# Designing an antibody Fv against serine O-acetyltransferase

The target is a bacterial serine O-acetyltransferase, possibly a single domain of it.

Target sequence: MGKNCMIGTQVTVGGKSGHFEVPVIGDNVYLATGAKILGPIKIGNNVIVGANAVVIKDVPDNCVVAGIPAKIIKKN

Starting Fv, with each chain numbered sequentially: VH: EVQLLQSGAELVRPGALVKLSCKASGFSINDVFMHWVKQRPEQGLEWFGWIIAKYDFTIYDPKFQGKASITADTSSNTAYLQLSSLTSEDTAVYYCAGVDFEDDALIYWGQGTSVTVSS VL: DVLMTQTPLSLPVSLGDQASISCRSSQSLVEYDDGIFLEWYLQKPGQSPKLLIYKGSNRASGVPDRFSGSGSGTDFTLKISRVEAEDLGVYYCFQTLHEPLTFGGGTKLEIK

The predicted pose of the binder on its target:
Amino acid sequence: MGKNCMIGTQVTVGGKSGHFEVPVIGDNVYLATGAKILGPIKIGNNVIVGANAVVIKDVPDNCVVAGIPAKIIKKN
Amino acid sequence: EVQLLQSGAELVRPGALVKLSCKASGFSINDVFMHWVKQRPEQGLEWFGWIIAKYDFTIYDPKFQGKASITADTSSNTAYLQLSSLTSEDTAVYYCAGVDFEDDALIYWGQGTSVTVSS
Amino acid sequence: DVLMTQTPLSLPVSLGDQASISCRSSQSLVEYDDGIFLEWYLQKPGQSPKLLIYKGSNRASGVPDRFSGSGSGTDFTLKISRVEAEDLGVYYCFQTLHEPLTFGGGTKLEIK
């Protein structure tokens, strides 16, 4: 996890044991309450992950993802 | 041919346990969010959980915790719903629905499985 | 839970009429002013539900252009410009932003 990241409560990273490598998270990332980051994915720099969002794909730099499942909804 | 094929109708007694299946053909269950939806007779749709089979990760509506157990077997390309401690409130049609990871407008619905709980 | 209130509960129409169905949510379904997490489904008698509209206004593949979705925040509308017999059934809104995911109570579109 990079510099200046904020993590809300109840954030899940990785999922169940046995098969998951840890996600790679860049700088200036906000993981809102209840966000789920699943699988060996990369989250770029300056990213906001909305509350309860379920992220299963790489997230490019400078964007906002939200929803269940998560979609890119805004470029910063 | 792309489809979700659900198991046949169930007639069960109160307190019993039933396990329903939802088999994917033409795509992998590892490529979808597999939702489960309940519809009581002549009533609306109620979402109660999903599984991401690829990561064996499930989320339940809290109202269905303890009632429902959602699992998947990737080797048979099948998702399962187990219902326990059945009551008349569990009499419903149960649908599985797979939402594609890449295209959220691509949704596969099963045909539904009728579960009837009678004494 | 996010409450999804649909009105009307029953909408009797003549073929060729315009129909308008409302869905109101107890919390915003718009995230960061841009993302809309609202879908519309049609369930015809004896069938599984079918996606009509996603992201508030996008028509799913194969859905005729007489269907349109609009709205933002907590208020959403599905319009059918000219109702055909194949459009009859129960329409549901569905939100995908807040846990648990929730459907509206349904609106039955039926012949007068």

All structures and outcomes here are computed predictions that no measurement has verified.

## Contacts across the heavy and light chains

Trial 1. Heavy Ile59 rests against target Lys36, and light Phe37 against target Ala66, Gly67 and Ile73. What follows from heavy Ile59Leu with light Phe37Trp?

Prediction: The variant draws level with the starting design, which remains the incumbent. Trp37 covers the same residues and Leu59 only grazes Lys36. Contacts gained and lost elsewhere may cancel out.

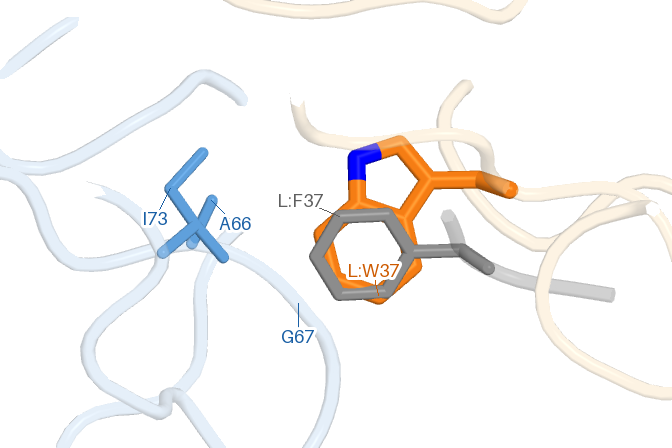
Light Phe37Trp beside target Ala66, Gly67 and Ile73, with the old side chain gray, the new one orange and the target blue. Throughout, dashed lines are the polar contacts of just the one model drawn; the discussion ignores those that don't recur across predictions.

Trial 2. Light Glu31 lies against target Ala66 and Ile73, while light Glu99 forms a salt bridge with target Lys36 and touches Asn52 and Ile68. How does light Glu31Lys/Glu99Leu fare?

Prediction: It ranks far worse, and the model cannot place it reliably. Removing both acids and adding a lysine may suit this lysine-bearing surface poorly, though neither substitution is tested alone.

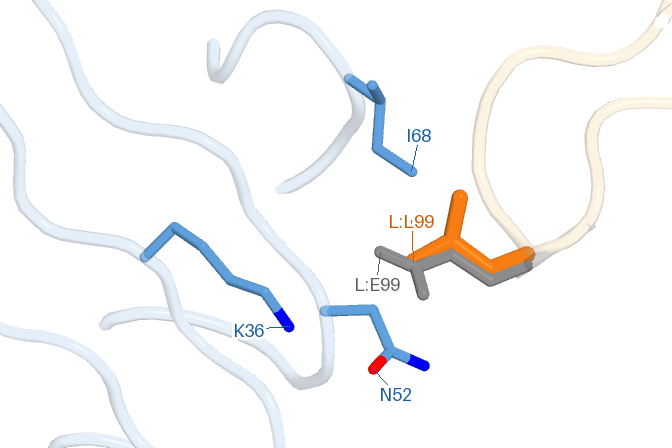
Light Glu99Leu with target Lys36, Asn52 and Ile68.

Trial 3. Heavy Asp56 and Glu102 form salt bridges with target Lys16 and Lys57, respectively. Heavy Phe101 meets target Ile56, and light Thr96 shares a backbone hydrogen bond with target Ile68. What about heavy Asp56Gly/Phe101His/Glu102Gln with light Thr96Ser?

Prediction: The variant comes out behind, with an uncertain binding position. Giving up charge pairs and making a hydrophobic contact more polar are both plausible costs.

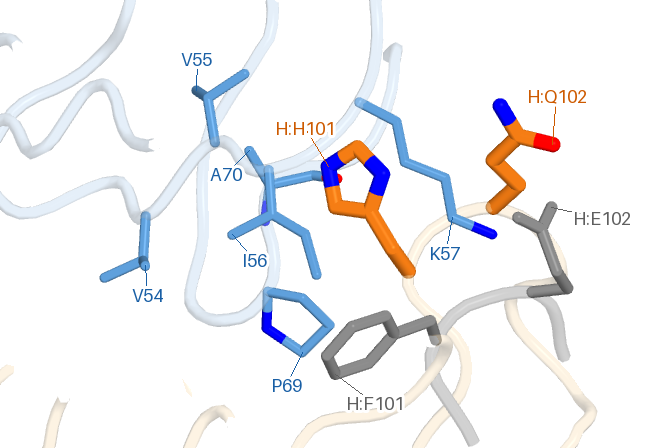
Heavy Phe101His/Glu102Gln near target Ile56, Lys57 and Pro69.

Trial 4. Light Tyr32 covers target Ile48, Val64 and Ile73, and light Leu101 touches target Ile68. Does light Tyr32Phe/Leu101Pro make a difference?

Prediction: The ranking hardly moves, and the incumbent stays. Both new residues keep the old contacts, suggesting that this nonpolar patch has little use for the tyrosine hydroxyl.

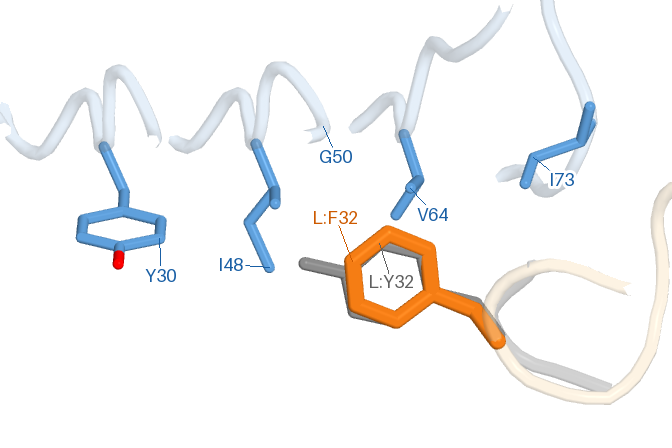
Light Tyr32Phe with target Ile48, Val64 and Ile73.

Trial 5. Light Val30 has no lasting contact with the target. What does light Val30Leu do?

Prediction: It is expected to improve binding and becomes the incumbent. Leu30 makes no stable contact either, so the interface offers no direct explanation. It may support the loop carrying light Glu31 and Tyr32.

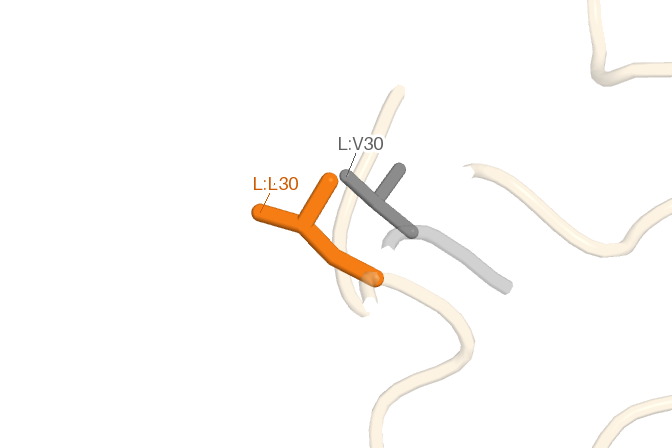
Light Val30Leu, with no target residue close enough to draw.

## Around target Leu38 and Lys36, and the light-chain loops

Trial 6. In the incumbent, heavy Phe57 spans target Thr12, Lys36 and Leu38. Where does heavy Phe57Thr rank?

Prediction: It ranks worse. Thr57 reaches only Leu38, so the smaller side chain probably leaves surface uncovered that the ring buried.

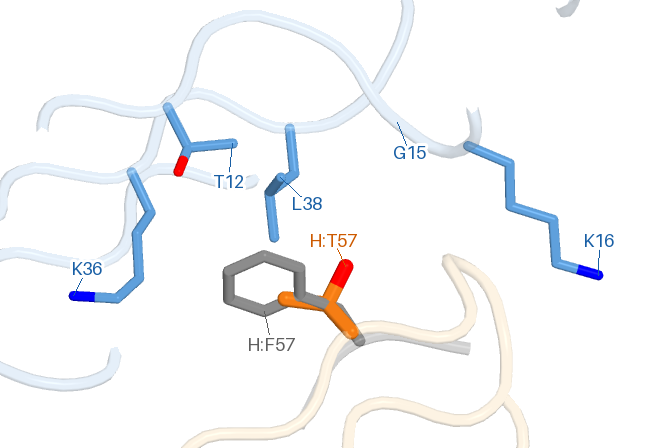
Heavy Phe57Thr with target Thr12, Lys36 and Leu38.

Trial 7. Light Ile36 makes no consistent target contact. Does light Ile36Asp matter?

Prediction: The variant falls far behind. Asp36 also stays off the target, although light Asp34 now touches target Ile73. The contacts do not explain the drop, but a charge replacing a hydrophobic residue could disturb the loop's own packing.

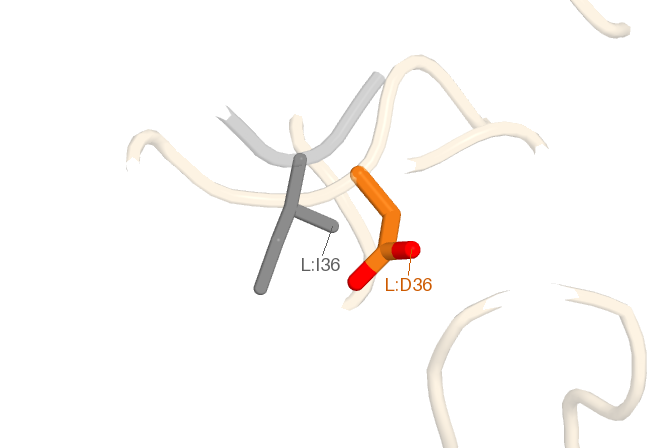
Light Ile36Asp, with no target residue near enough to show.

Trial 8. Heavy Tyr55 lies across target Phe20, Leu38 and Gly39. What is the effect of heavy Tyr55Thr?

Prediction: It is expected to impair binding. Only the Leu38 contact survives, suggesting that threonine is too short to cover this largely nonpolar patch.

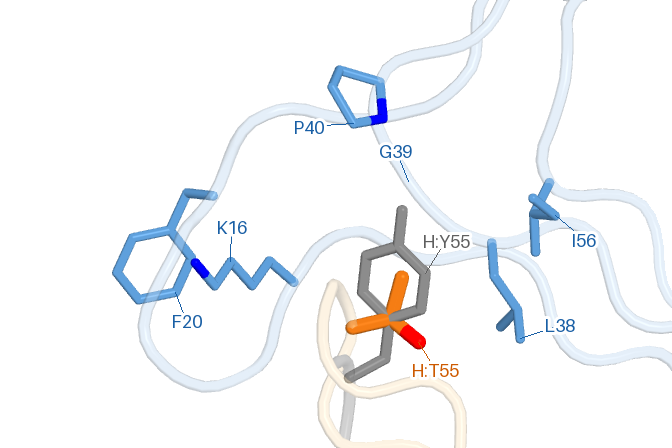
Heavy Tyr55Thr with target Phe20, Leu38 and Gly39.

Trial 9. Heavy Phe57 still contacts target Thr12, Lys36 and Leu38. How does heavy Phe57Leu compare?

Prediction: This too ranks worse than the incumbent. Leucine keeps Lys36 and Leu38 but misses Thr12. In this background, the ring's reach seems to matter beyond hydrophobicity alone.

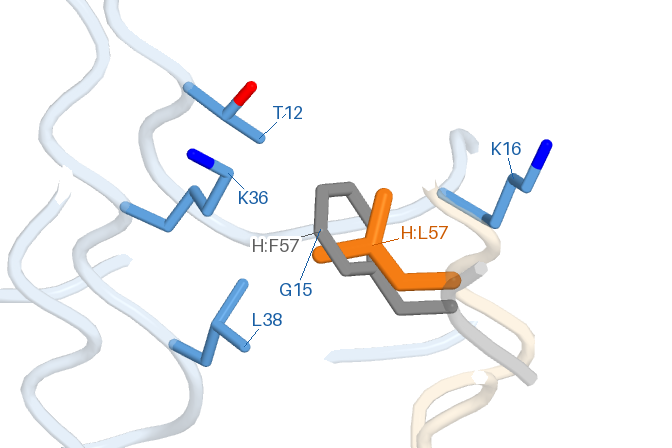
Heavy Phe57Leu with target Thr12, Lys36 and Leu38.

Trial 10. Light Asp33 has no regular target partner, while light Glu99 pairs with target Lys36 and touches Asn52. What comes of light Asp33Ser/Glu99Leu?

Prediction: The pair comes out behind. Ser33 brushes target Lys74, and Leu99 keeps Asn52 but cannot form the salt bridge. That loss is a likely cost, though Ser33 may contribute.

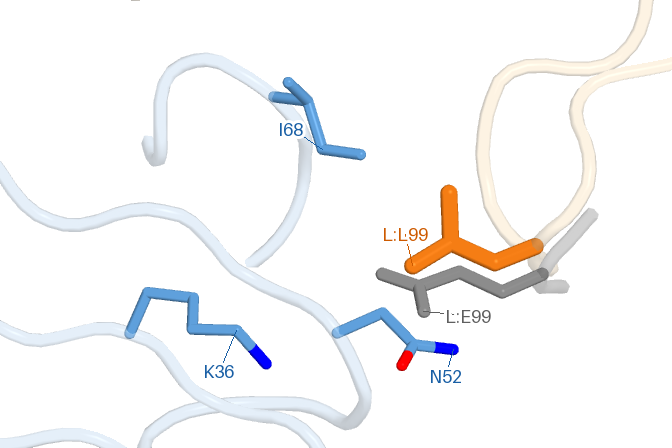
Light Glu99Leu near target Lys36, Asn52 and Ile68.

Trial 11. Light Glu99 reaches target Lys36 with its negative charge. What happens with the shorter acid of light Glu99Asp?

Prediction: It ranks worse. Asp99 still touches target Asn52, but the salt bridge disappears. With one less methylene, the side chain apparently cannot bring its charge to the lysine.

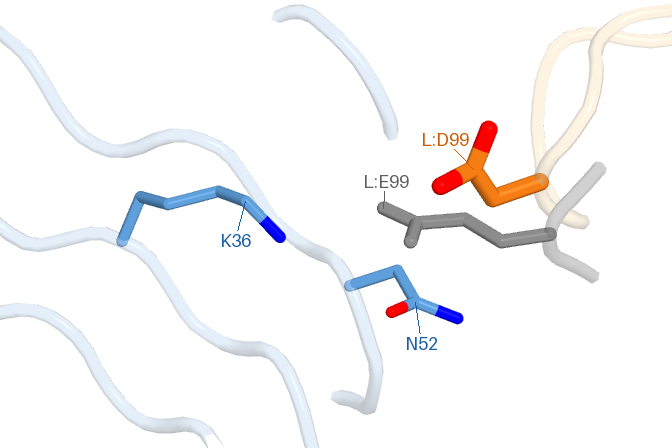
Light Glu99Asp with target Lys36 and Asn52.

## The target's Ile68 loop and Ile73 strand

Trial 12. Heavy Phe33 sits against target Val54, Ile56, Ile68 and Pro69, and light Asp34 skims target Ile73 and Lys74. Heavy Phe57 and light Glu99 still engage target Lys36 and their other partners. How does heavy Phe33Ile/Phe57Thr with light Asp34Arg/Glu99Leu fare?

Prediction: The combination comes out ahead, and all four substitutions pass into the new incumbent. Heavy Ile33 keeps Val54, Ile68 and Pro69, while heavy Tyr55 takes up Ile56. Light Arg34 settles against Ile73 and Lys74, and light Glu31 leaves Ile73.

Heavy Thr57 and light Leu99 give up Lys36, retaining only Leu38 and Asn52, respectively. Both appeared in losing variants, so the changes at heavy 33 and light 34 may compensate for them or alter the fit. No single substitution can be credited.

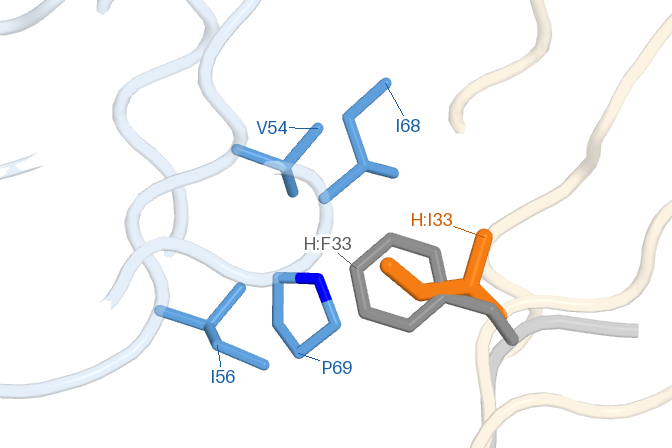
Heavy Phe33Ile with target Val54, Ile56, Ile68 and Pro69.

Trial 13. On the light chain, Tyr32 now covers target Ile48 and Val64, Gly35 grazes target Ile73, and Phe37 meets target Ala66 and Gly67. Light Leu97 makes a backbone hydrogen bond to target Asn52. What does light Tyr32Met/Gly35Asn/Phe37Leu/Leu97Ile bring?

Prediction: It ranks far worse. Met32 and Ile97 preserve their contacts, and Asn35 presses on Ile73. Leu37 loses Gly67, light Arg34 loses Ile73, and light Glu31 gains Ala66 and Ile73. Replacing both aromatic rings and a flexible glycine may reshape the loop unfavorably.

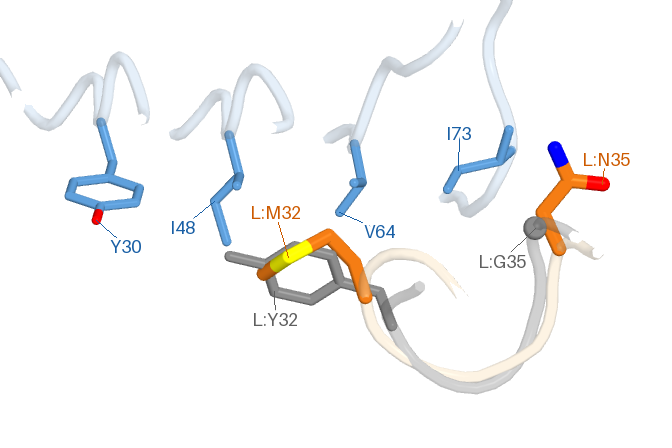
Light Tyr32Met/Gly35Asn near target Ile48, Val64 and Ile73.

Trial 14. Heavy Phe101 touches target Ile56 and makes a backbone hydrogen bond to target Lys71. Light Glu31 hydrogen-bonds to the backbone of target Ala51, light His98 brushes target Asn52, and light Asp33 has no stable partner. What about heavy Phe101Leu with light Glu31Gly/Asp33Tyr/His98Gln?

Prediction: The variant lands far behind, with no dependable placement on the target. Glycine cannot supply Glu31's side-chain hydrogen bond, and leucine may cover Ile56 less well, but the causes cannot be separated.

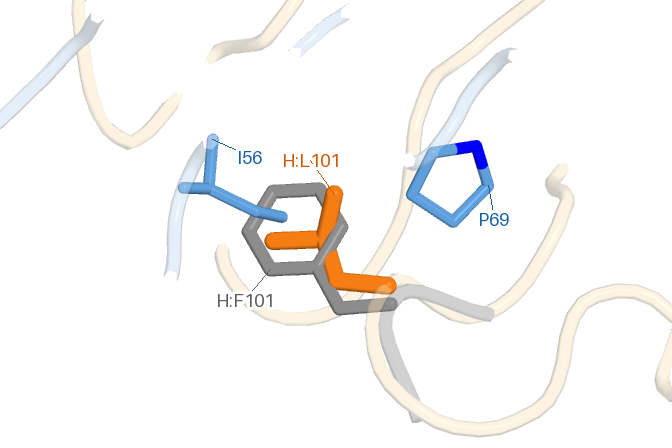
Heavy Phe101Leu near target Ile56 and Pro69, with the variant laid onto the earlier design's pose.

Trial 15. Heavy Asp100 only skims target Pro69, as light Gly35 does target Ile73. What is the result of heavy Asp100Phe with light Gly35Leu?

Prediction: The pair is expected to impair binding greatly. Phe100 gets no better hold on Pro69, while Leu35 and light Tyr32 both settle on Ile73. The added contact does not explain the loss. As in trial 13, the loop may need glycine's backbone freedom, though heavy Asp100 could matter too.

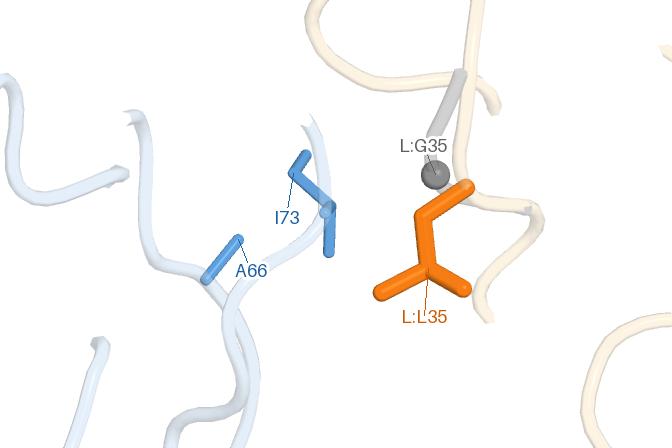
Light Gly35Leu with target Ala66 and Ile73.

Trial 16. Heavy Leu106 has no persistent target contact, and light Arg34 lies against target Ile73 and Lys74. Where does heavy Leu106Ile with light Arg34Glu rank?

Prediction: It ranks better and becomes the incumbent. Ile106 stays off the target, and Glu34 touches only Lys74. An acid plausibly suits that lysine better than arginine does, but no salt bridge is modelled, and Ile106 could help indirectly.

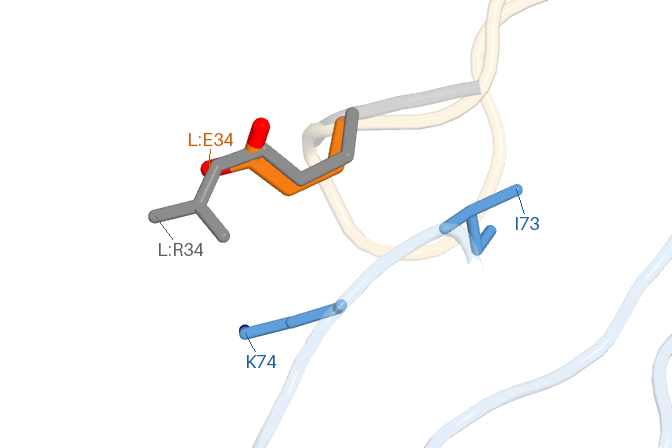
Light Arg34Glu with target Ile73 and Lys74.

Trial 17. Heavy Ile33 fits against target Val54, Ile68 and Pro69, and heavy Asp104 against target Lys71. What follows from heavy Ile33Trp/Asp104Lys?

Prediction: The variant ranks far worse, and the model finds no convincing way to seat it. Tryptophan may crowd the hydrophobic patch, and the new lysine may repel Lys71.

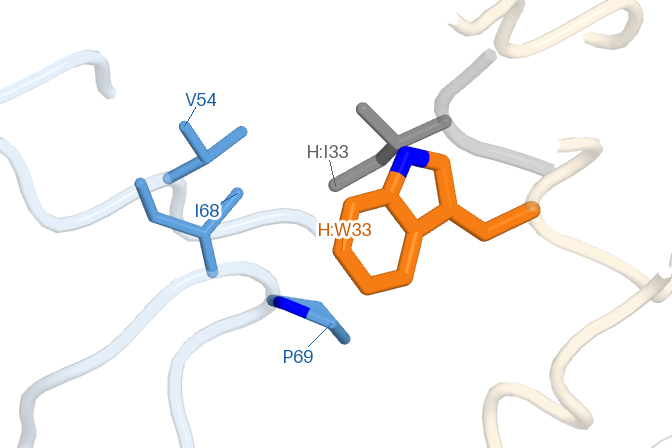
Heavy Ile33Trp with target Val54, Ile68 and Pro69.

## The whole interface

The best design comes from trial 16. Relative to the start, it carries heavy Phe33Ile/Phe57Thr/Leu106Ile and light Val30Leu/Asp34Glu/Glu99Leu. It comes out far ahead of the start in the prediction, with moderate confidence in its modelled interface.

Final sequences: VH: EVQLLQSGAELVRPGALVKLSCKASGFSINDVIMHWVKQRPEQGLEWFGWIIAKYDTTIYDPKFQGKASITADTSSNTAYLQLSSLTSEDTAVYYCAGVDFEDDAIIYWGQGTSVTVSS VL: DVLMTQTPLSLPVSLGDQASISCRSSQSLLEYDEGIFLEWYLQKPGQSPKLLIYKGSNRASGVPDRFSGSGSGTDFTLKISRVEAEDLGVYYCFQTLHLPLTFGGGTKLEIK

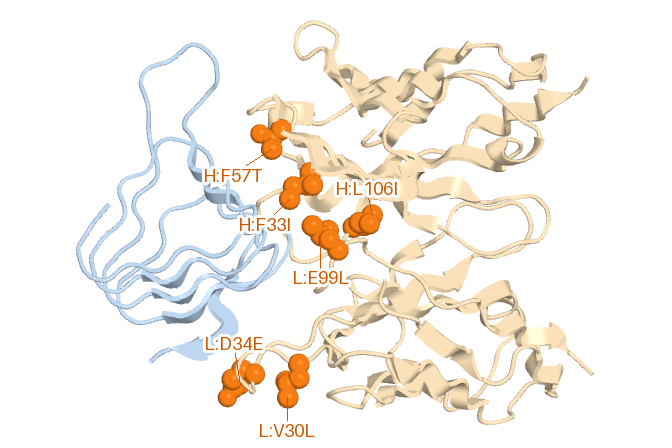
The final complex, with the target pale blue, the binder pale orange and side chains that differ from the start as orange spheres.

The predictions favor hydrophobic coverage of the target's nonpolar patches. Heavy Ile33, heavy Trp50 and light Leu101 together cover target Val54, Ile68 and Pro69. Heavy Tyr55 spans target Leu38, Gly39 and Ile56, with heavy Phe101 also on Ile56. Aromatics at light 32 and 37 suit target Ile48, Val64, Ala66 and Gly67.

Acids appear to suit the surrounding lysines: heavy Glu102 at target Lys57, heavy Asp104 at Lys71 and light Glu34 at Lys74. Light Glu31 adds a hydrogen bond to target Ala51, and the backbones of heavy 101, heavy 102 and light 97 bond to target Lys71 or Asn52. Heavy Phe57 and light Glu99 each beat their single replacements, yet both can go in the right combination.

Away from direct contact, the predictions favor leucine at light 30 and isoleucine over aspartate at light 36. They argue against shrinking heavy Tyr55 to threonine. Less certainly, because the evidence comes from combined substitutions, they discourage tryptophan at heavy 33, replacing light Gly35, and swapping light Glu31 or heavy Asp104 for lysine.